Editing a nanobody against a phage virion protein

The target is a virion structural protein from Caudoviricetes, possibly a single domain of it: MDANLLRLGRFGFHLSAKSRVSEPPLSPADGDTYIVASGINDWAGLDGRVMVWSASDNAWAEAAPRVGWVAYIESEEKLSAFKAGGWSAGVAI

The starting nanobody, numbered sequentially, is: DVQLVESGGGLVQPGGSLRLSCAASGDTISDYNFGWYRQAPGKQRELVATIYPDDRTDYADSVKGRFTISRDNAKNTVYLQMNSLRPEDTAVYYCNALDFSGGYYADKYWGQGTLVTVSS

Backbone model:
Amino acid sequence: MDANLLRLGRFGFHLSAKSRVSEPPLSPADGDTYIVASGINDWAGLDGRVMVWSASDNAWAEAAPRVGWVAYIESEEKLSAFKAGGWSAGVAI
Amino acid sequence: DVQLVESGGGLVQPGGSLRLSCAASGDTISDYNFGWYRQAPGKQRELVATIYPDDRTDYADSVKGRFTISRDNAKNTVYLQMNSLRPEDTAVYYCNALDFSGGYYADKYWGQGTLVTVSS
Repeated sequence: MDANLLRLGRFGFHLSAKSRVSEPPLSPADGDTYIVASGINDWAGLDGRVMVWSASDNAWAEAAPRVGWVAYIESEEKLSAFKAGGWSAGVAI
Repeated sequence: DVQLVESGGGLVQPGGSLRLSCAASGDTISDYNFGWYRQAPGKQRELVATIYPDDRTDYADSVKGRFTISRDNAKNTVYLQMNSLRPEDTAVYYCNALDFSGGYYADKYWGQGTLVTVSS
């Protein structure tokens, strides 16, 4: 379903998230991307979602990942893959 | 198996300062997200500051410019420096850690809390 979004928005040839988080970051900059892990509060029930801050909309844009998505987790310097059960712990690079 | 112990709370006058500490044991904390939360009586626990494994920080608007979160990985400890304290900062402060080594879910750890009272 998200194939067109991946083609258009991901032509840097990878998904990069600043970190994994359980609730909305407090001061996101435009385009900041996060993966929800063990979501609470406003992000309860959203585990695994990729959230992108849109400063112009003053809102988070949500994408549901599909099996086979790969993300670089910047804060941890790891690659994580989305598997049937969710995002993997990741491998250090 | 990770344990978090907060310390440094107390009674302080408006305009004063306190430094909270969150000592972690049971694992090395360098890959963890840490947050300081606070909970005033009858209110929901709210996130006030976050520090990520790469030492990037994030703050609630209500504390920006007054609070500073920091981490000392050698001491396995996270700090919250609170300056220019106001009565509305009165709350029990909790540190929270997120560990992603389990993959699919983050393991979440909470400290016991330390009380900060700001009053004349």

Every structure and binding outcome here comes from computational prediction, not measurement.

The first mutant, N33M/R56W, is predicted to impair binding severely. In the starting template, binder Asn33 hydrogen-bonds to the target's Ser19 and Arg20, and Arg56 to its Tyr34. The mutant cannot be placed reliably, so lost polar contacts are only a possible explanation.

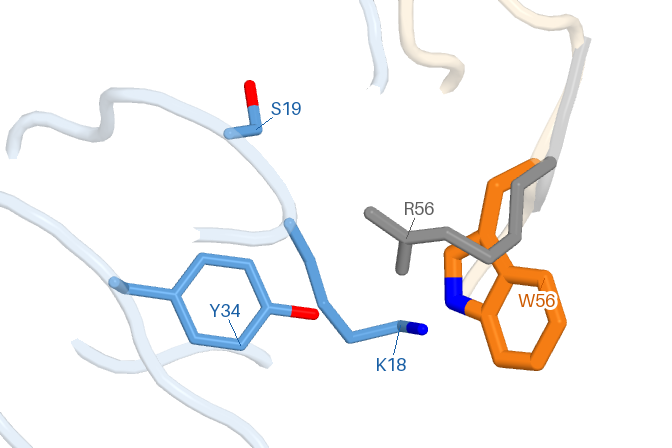
R56W, overlaid on the template's pose near target Lys18, Ser19 and Tyr34, with the old side chain gray, the new one orange and the target blue. Here and below, any dashes link polar atoms that lie close in one sampled model; the description keeps to bonds found in a majority of the models.

With F100V/K108R, predicted binding is essentially unchanged. In CDR3, the smaller Val100 still rests against target Arg20 but misses Ala37 and Glu76. Arg108 trades contact with target Ser38 for a hydrogen bond to Ser22. The template stays.

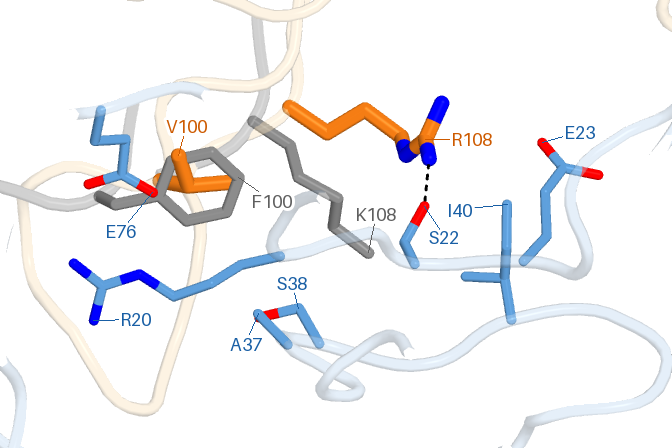
F100V/K108R with target Arg20, Ser22, Ala37, Ser38 and Glu76.

Predicted affinity decreases with F100Y/K108G. Tyr100 gains a hydrogen bond to the backbone of target Arg20 but leaves Ala37. Gly108 bonds to target Ser38 through its backbone, yet has no side chain to pack there, which may cost more than the new bonds return.

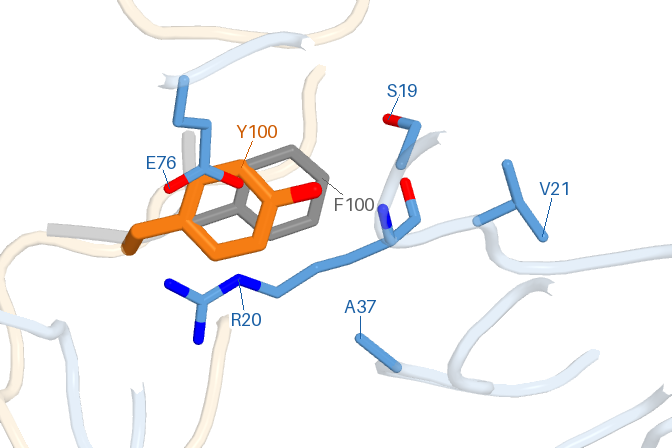
F100Y with target Arg20, Ala37 and Glu76.

R56Y/L98Q has little predicted effect. Tyr56 lies against target Lys18 without arginine's like charge, but loses the hydrogen bond to Tyr34. Gln98 replaces hydrophobic contact with target Val21 and Ser22 with a hydrogen bond to Ser22. Gains and losses may cancel, and neither edit is kept.

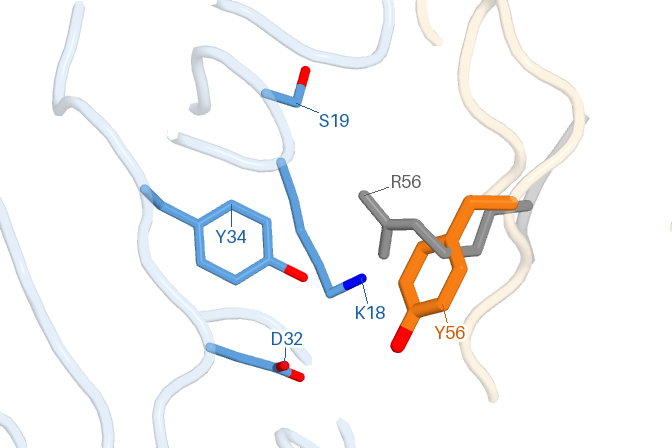
R56Y with target Lys18 and Tyr34.

For Y52E/D58E/F100L, the predicted effect is strongly negative. In the template, Tyr52 covers target Ser19 and Val21, Asp58 hydrogen-bonds to Leu26 and Ser27, and Phe100 lies against Arg20. Putting a charge beside a valine could be costly, but the mutant has no dependable modelled arrangement to check.

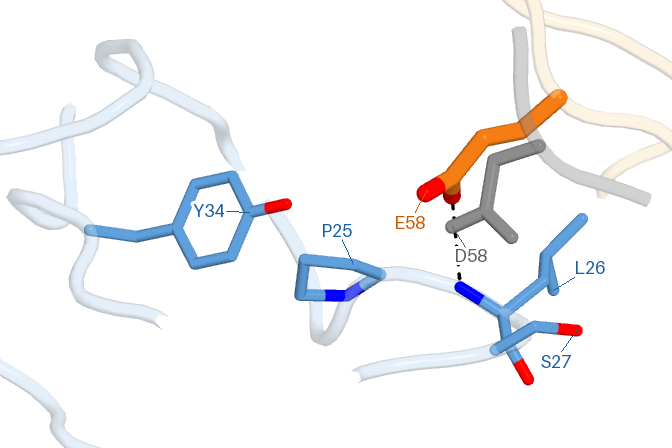
D58E with target Pro25, Leu26 and Ser27.

Y104D/K108R is predicted to improve binding. Asp104 keeps the backbone hydrogen bond to target Trp87, while its packing shifts from Gly85 and Gly86 to Gly86 and Trp87. Arg108, long and rich in hydrogen-bond donors, bonds to target Ser22 and lies against Ile40. Neither edit is tested alone, and both enter the template.

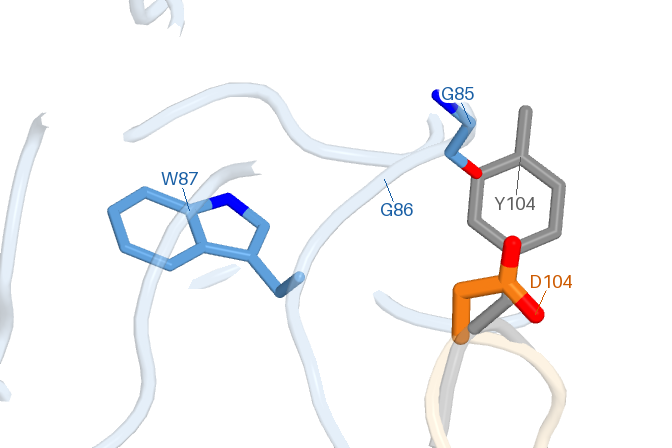
Y104D with target Gly85, Gly86 and Trp87.

Predicted binding is reduced by Y59R/R108D. Arg59 loses the backbone hydrogen bond to target Ser27. The short, acidic Asp108 gives up target Ser22 and Ile40 and finds no stable partner, suggesting that this position needs reach or positive charge.

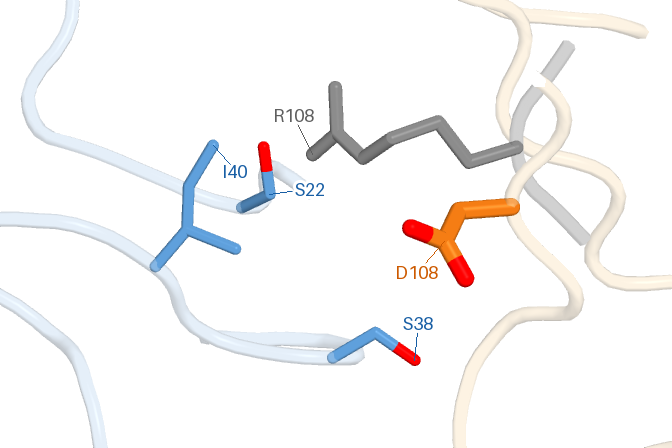
R108D with target Ser22, Ser38 and Ile40.

With D54N/F100N/S101R, predicted affinity decreases sharply. Asn54 loses a backbone hydrogen bond to target Ser75, and Asn100 bonds to Arg20 but leaves Ala37. Arg101 brings a positive charge near target Lys78, whose salt bridge to binder Asp31 disappears. Any of these could contribute.

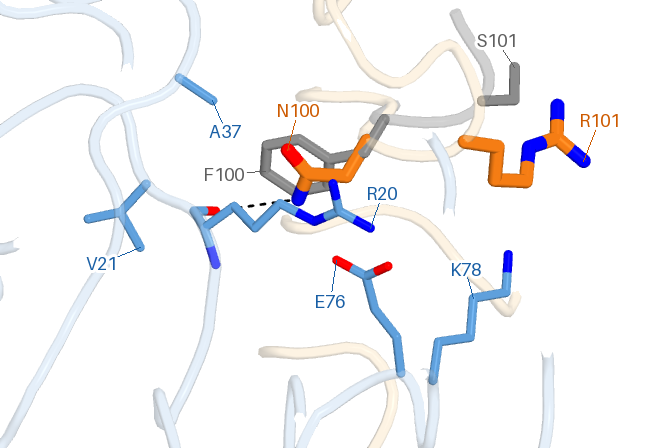
F100N/S101R with target Arg20, Ala37, Glu76 and Lys78.

The predicted effect of G103F/D104P/Y105V is negative. Phe103 adds packing along target Gly86, Trp87 and Ser88, and Val105 remains peripheral. Pro104, however, loses the backbone hydrogen bond to target Trp87. Proline has no amide hydrogen and restricts the loop's shape, making it a plausible cause.

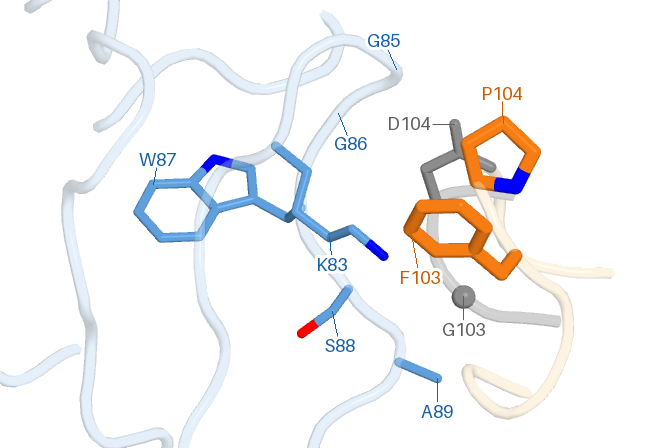
G103F/D104P with target Gly86, Trp87 and Ser88.

D54E/Y59F/D104S is predicted to impair binding. Glu54 loses the backbone bond to target Ser75, while Phe59 retains the one to Ser27. Ser104 makes backbone bonds to target Ser38 and Trp87 but no longer packs against Gly86 and Trp87, so serine may be too small here.

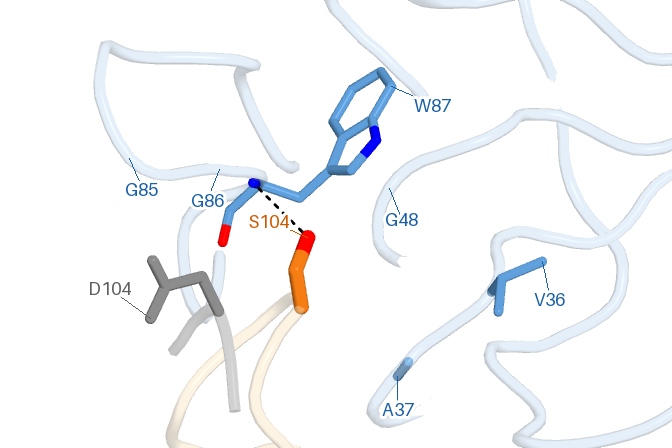
D104S with target Gly86 and Trp87.

Predicted binding is greatly reduced with T50V/D54Q. Val50 loses threonine's faint contact with target Leu26, and the longer Gln54 moves from target Ser75 to hydrogen-bond with Glu77. Binder Tyr59 also lets go of target Ser27, and binder Asp31 of target Lys78, hinting at a wider disturbance.

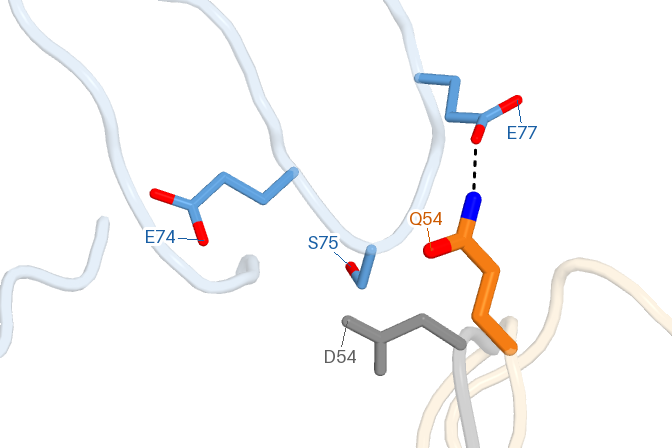
D54Q with target Ser75 and Glu77.

Predicted affinity increases with P53T/L98E/F100V. Where proline only packed against target Ser75, Thr53 hydrogen-bonds to its side chain and backbone. Glu98 does the same at target Ser22, which leucine only grazed. Val100 keeps contact with target Arg20, and binder Gly103 gains a backbone bond to that arginine. Pairing polar groups with serines plausibly helps, though no edit is isolated. All three join the template.

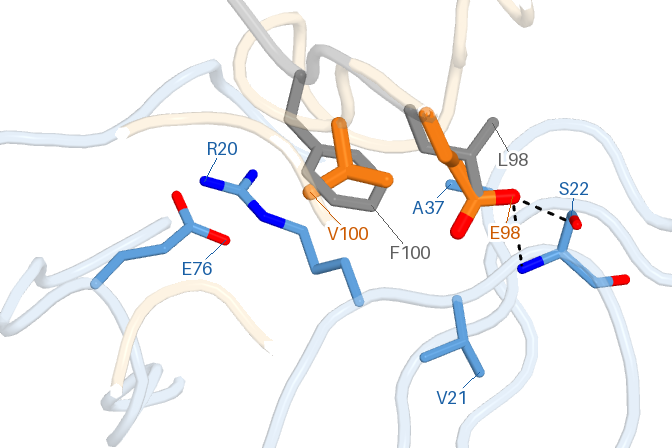
F100V/L98E with target Arg20, Ser22 and Ala37.

S101T/G103A has a large negative predicted effect. Thr101, like serine, hardly meets the target. Ala103 loses the backbone bond to target Arg20, and binder Asp104 stops packing on target Gly86 and Trp87. The loop may depend on a shape that glycine adopts most easily.

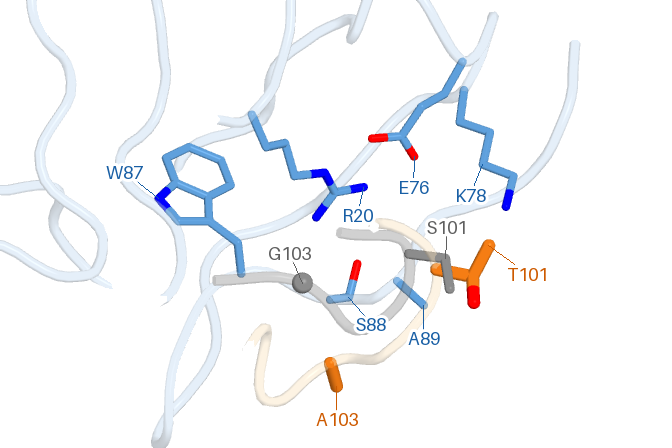
G103A/S101T with target Arg20, Lys78, Trp87 and Ala89.

With Y52V/A106M, predicted binding is reduced. Met106 adds packing on target Val21 and Ser22, but Val52 abandons Ser19 and Val21 for Ser75. Binder Thr53 and Arg56 also lose hydrogen bonds, suggesting that the ring at 52 helps position CDR2.

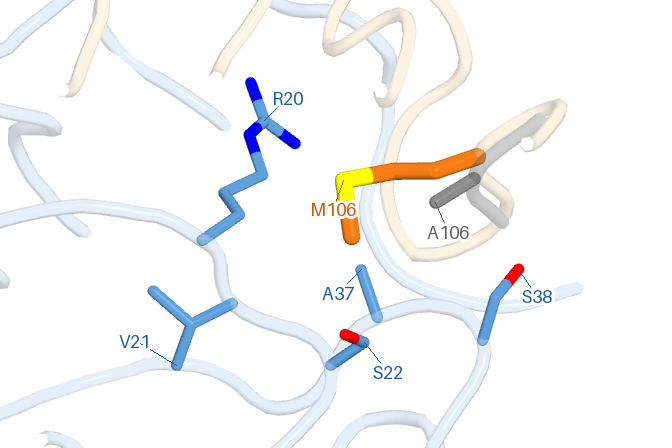
A106M with target Val21, Ser22, Ala37 and Ser38.

R56A/Y59I/S101G is predicted to impair binding greatly. Ala56 is too short to replace arginine's hydrogen bonds to target Lys18, Ser19 and Tyr34. Ile59 keeps the backbone bond to target Ser27, and Gly101 stays at the margin. The emptied space at 56 is a likely contributor, since tyrosine was tolerated there in an earlier template.

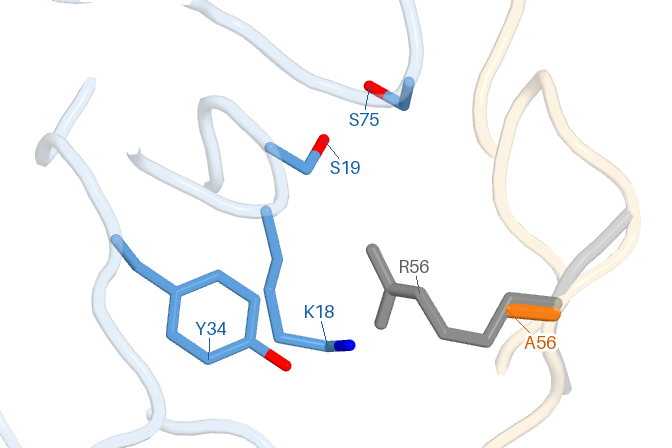
R56A with target Lys18, Ser19 and Tyr34.

Predicted affinity falls steeply with Y52F/D54L. Phe52 covers target Ser19 and Val21 as tyrosine did, while Leu54 puts a hydrophobic group against target Ser75 and the charged Glu77. Binder Arg56 loses its bonds to target Lys18 and Ser19. The missing hydroxyl, the missing carboxylate or both could be responsible.

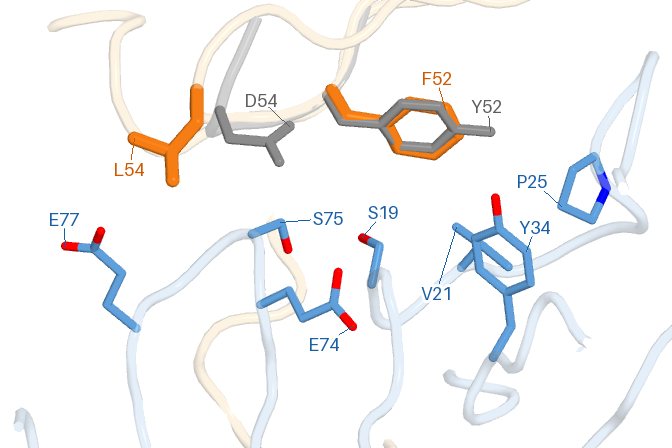
Y52F/D54L with target Ser19, Val21, Ser75 and Glu77.

D104N/Y105D leaves predicted binding about the same. Asn104, close to aspartate in shape, preserves the hydrogen bonds to target Ser38 and Trp87 and the packing on Gly86. Asp105 remains as peripheral as tyrosine was. Charge at 104 appears dispensable, and the template is retained.

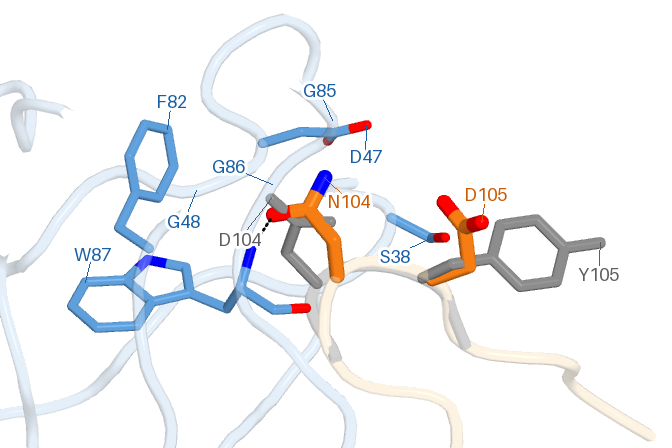
D104N/Y105D with target Ser38, Gly86 and Trp87.

For D54I/S101K/Y105N, the predicted effect is strongly negative. Ile54 still contacts target Ser75, Lys101 only brushes Glu76 and Ala89, and Asn105 gains a hydrogen bond to Ser38. These contacts explain little, although elsewhere binder Thr53 and Arg56 lose bonds to target Ser75 and Ser19, respectively.

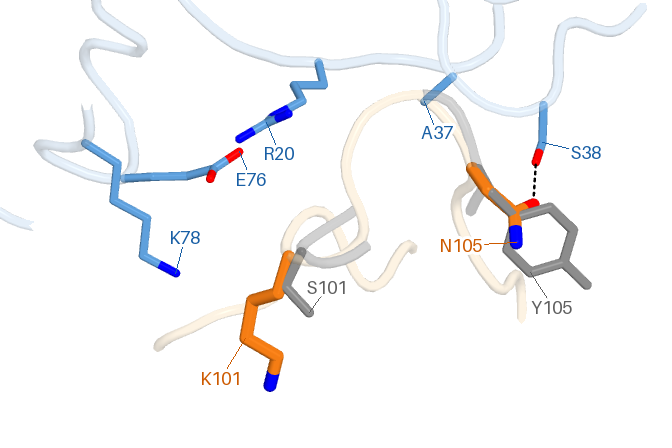
S101K/Y105N with target Ser38, Glu76 and Lys78.

The best design carries P53T/L98E/F100V/Y104D/K108R and is predicted to bind far better than the starting nanobody, with a confidently modelled interface: DVQLVESGGGLVQPGGSLRLSCAASGDTISDYNFGWYRQAPGKQRELVATIYTDDRTDYADSVKGRFTISRDNAKNTVYLQMNSLRPEDTAVYYCNAEDVSGGDYADRYWGQGTLVTVSS

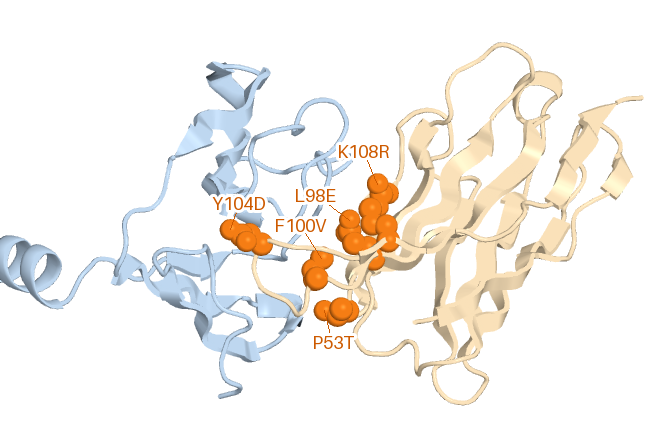
The final complex, with the target pale blue, the binder pale orange and the side chains that differ from the start as orange spheres.

The predictions favor a binder that follows the target's loop from Lys18 to Ser27 with well-placed polar groups. In CDR2, that means Tyr52 over target Ser19 and Val21, a large residue at 56 beside Lys18, and Asp58 and Tyr59 at Leu26 and Ser27. Thr53 and Asp54 meet target Ser75. Unedited framework residues contribute too, with Tyr37 at target Glu23 and Leu47 against Glu23 and Leu26, while Asn33 in CDR1 bonds to target Arg20.

In CDR3, the predictions favor a hydrogen-bonding Glu98 at target Ser22, Val100 and a flexible Gly103 at Arg20, and aspartate or asparagine at 104 against Gly86 and Trp87. Arg108 supplies the length and charge to pack on target Ile40 and, in the final model, form a salt bridge with Glu23.

They disfavor shrinking 56 to alanine, putting proline or serine at 104, and placing glycine or aspartate at 108. Every mutant that replaces binder Tyr52, Asp54, Tyr59, Ser101 or Gly103 also has lower predicted affinity, even though Ser101 hardly contacts the target. Those edits always come with others, so they are reasons for caution rather than individual verdicts.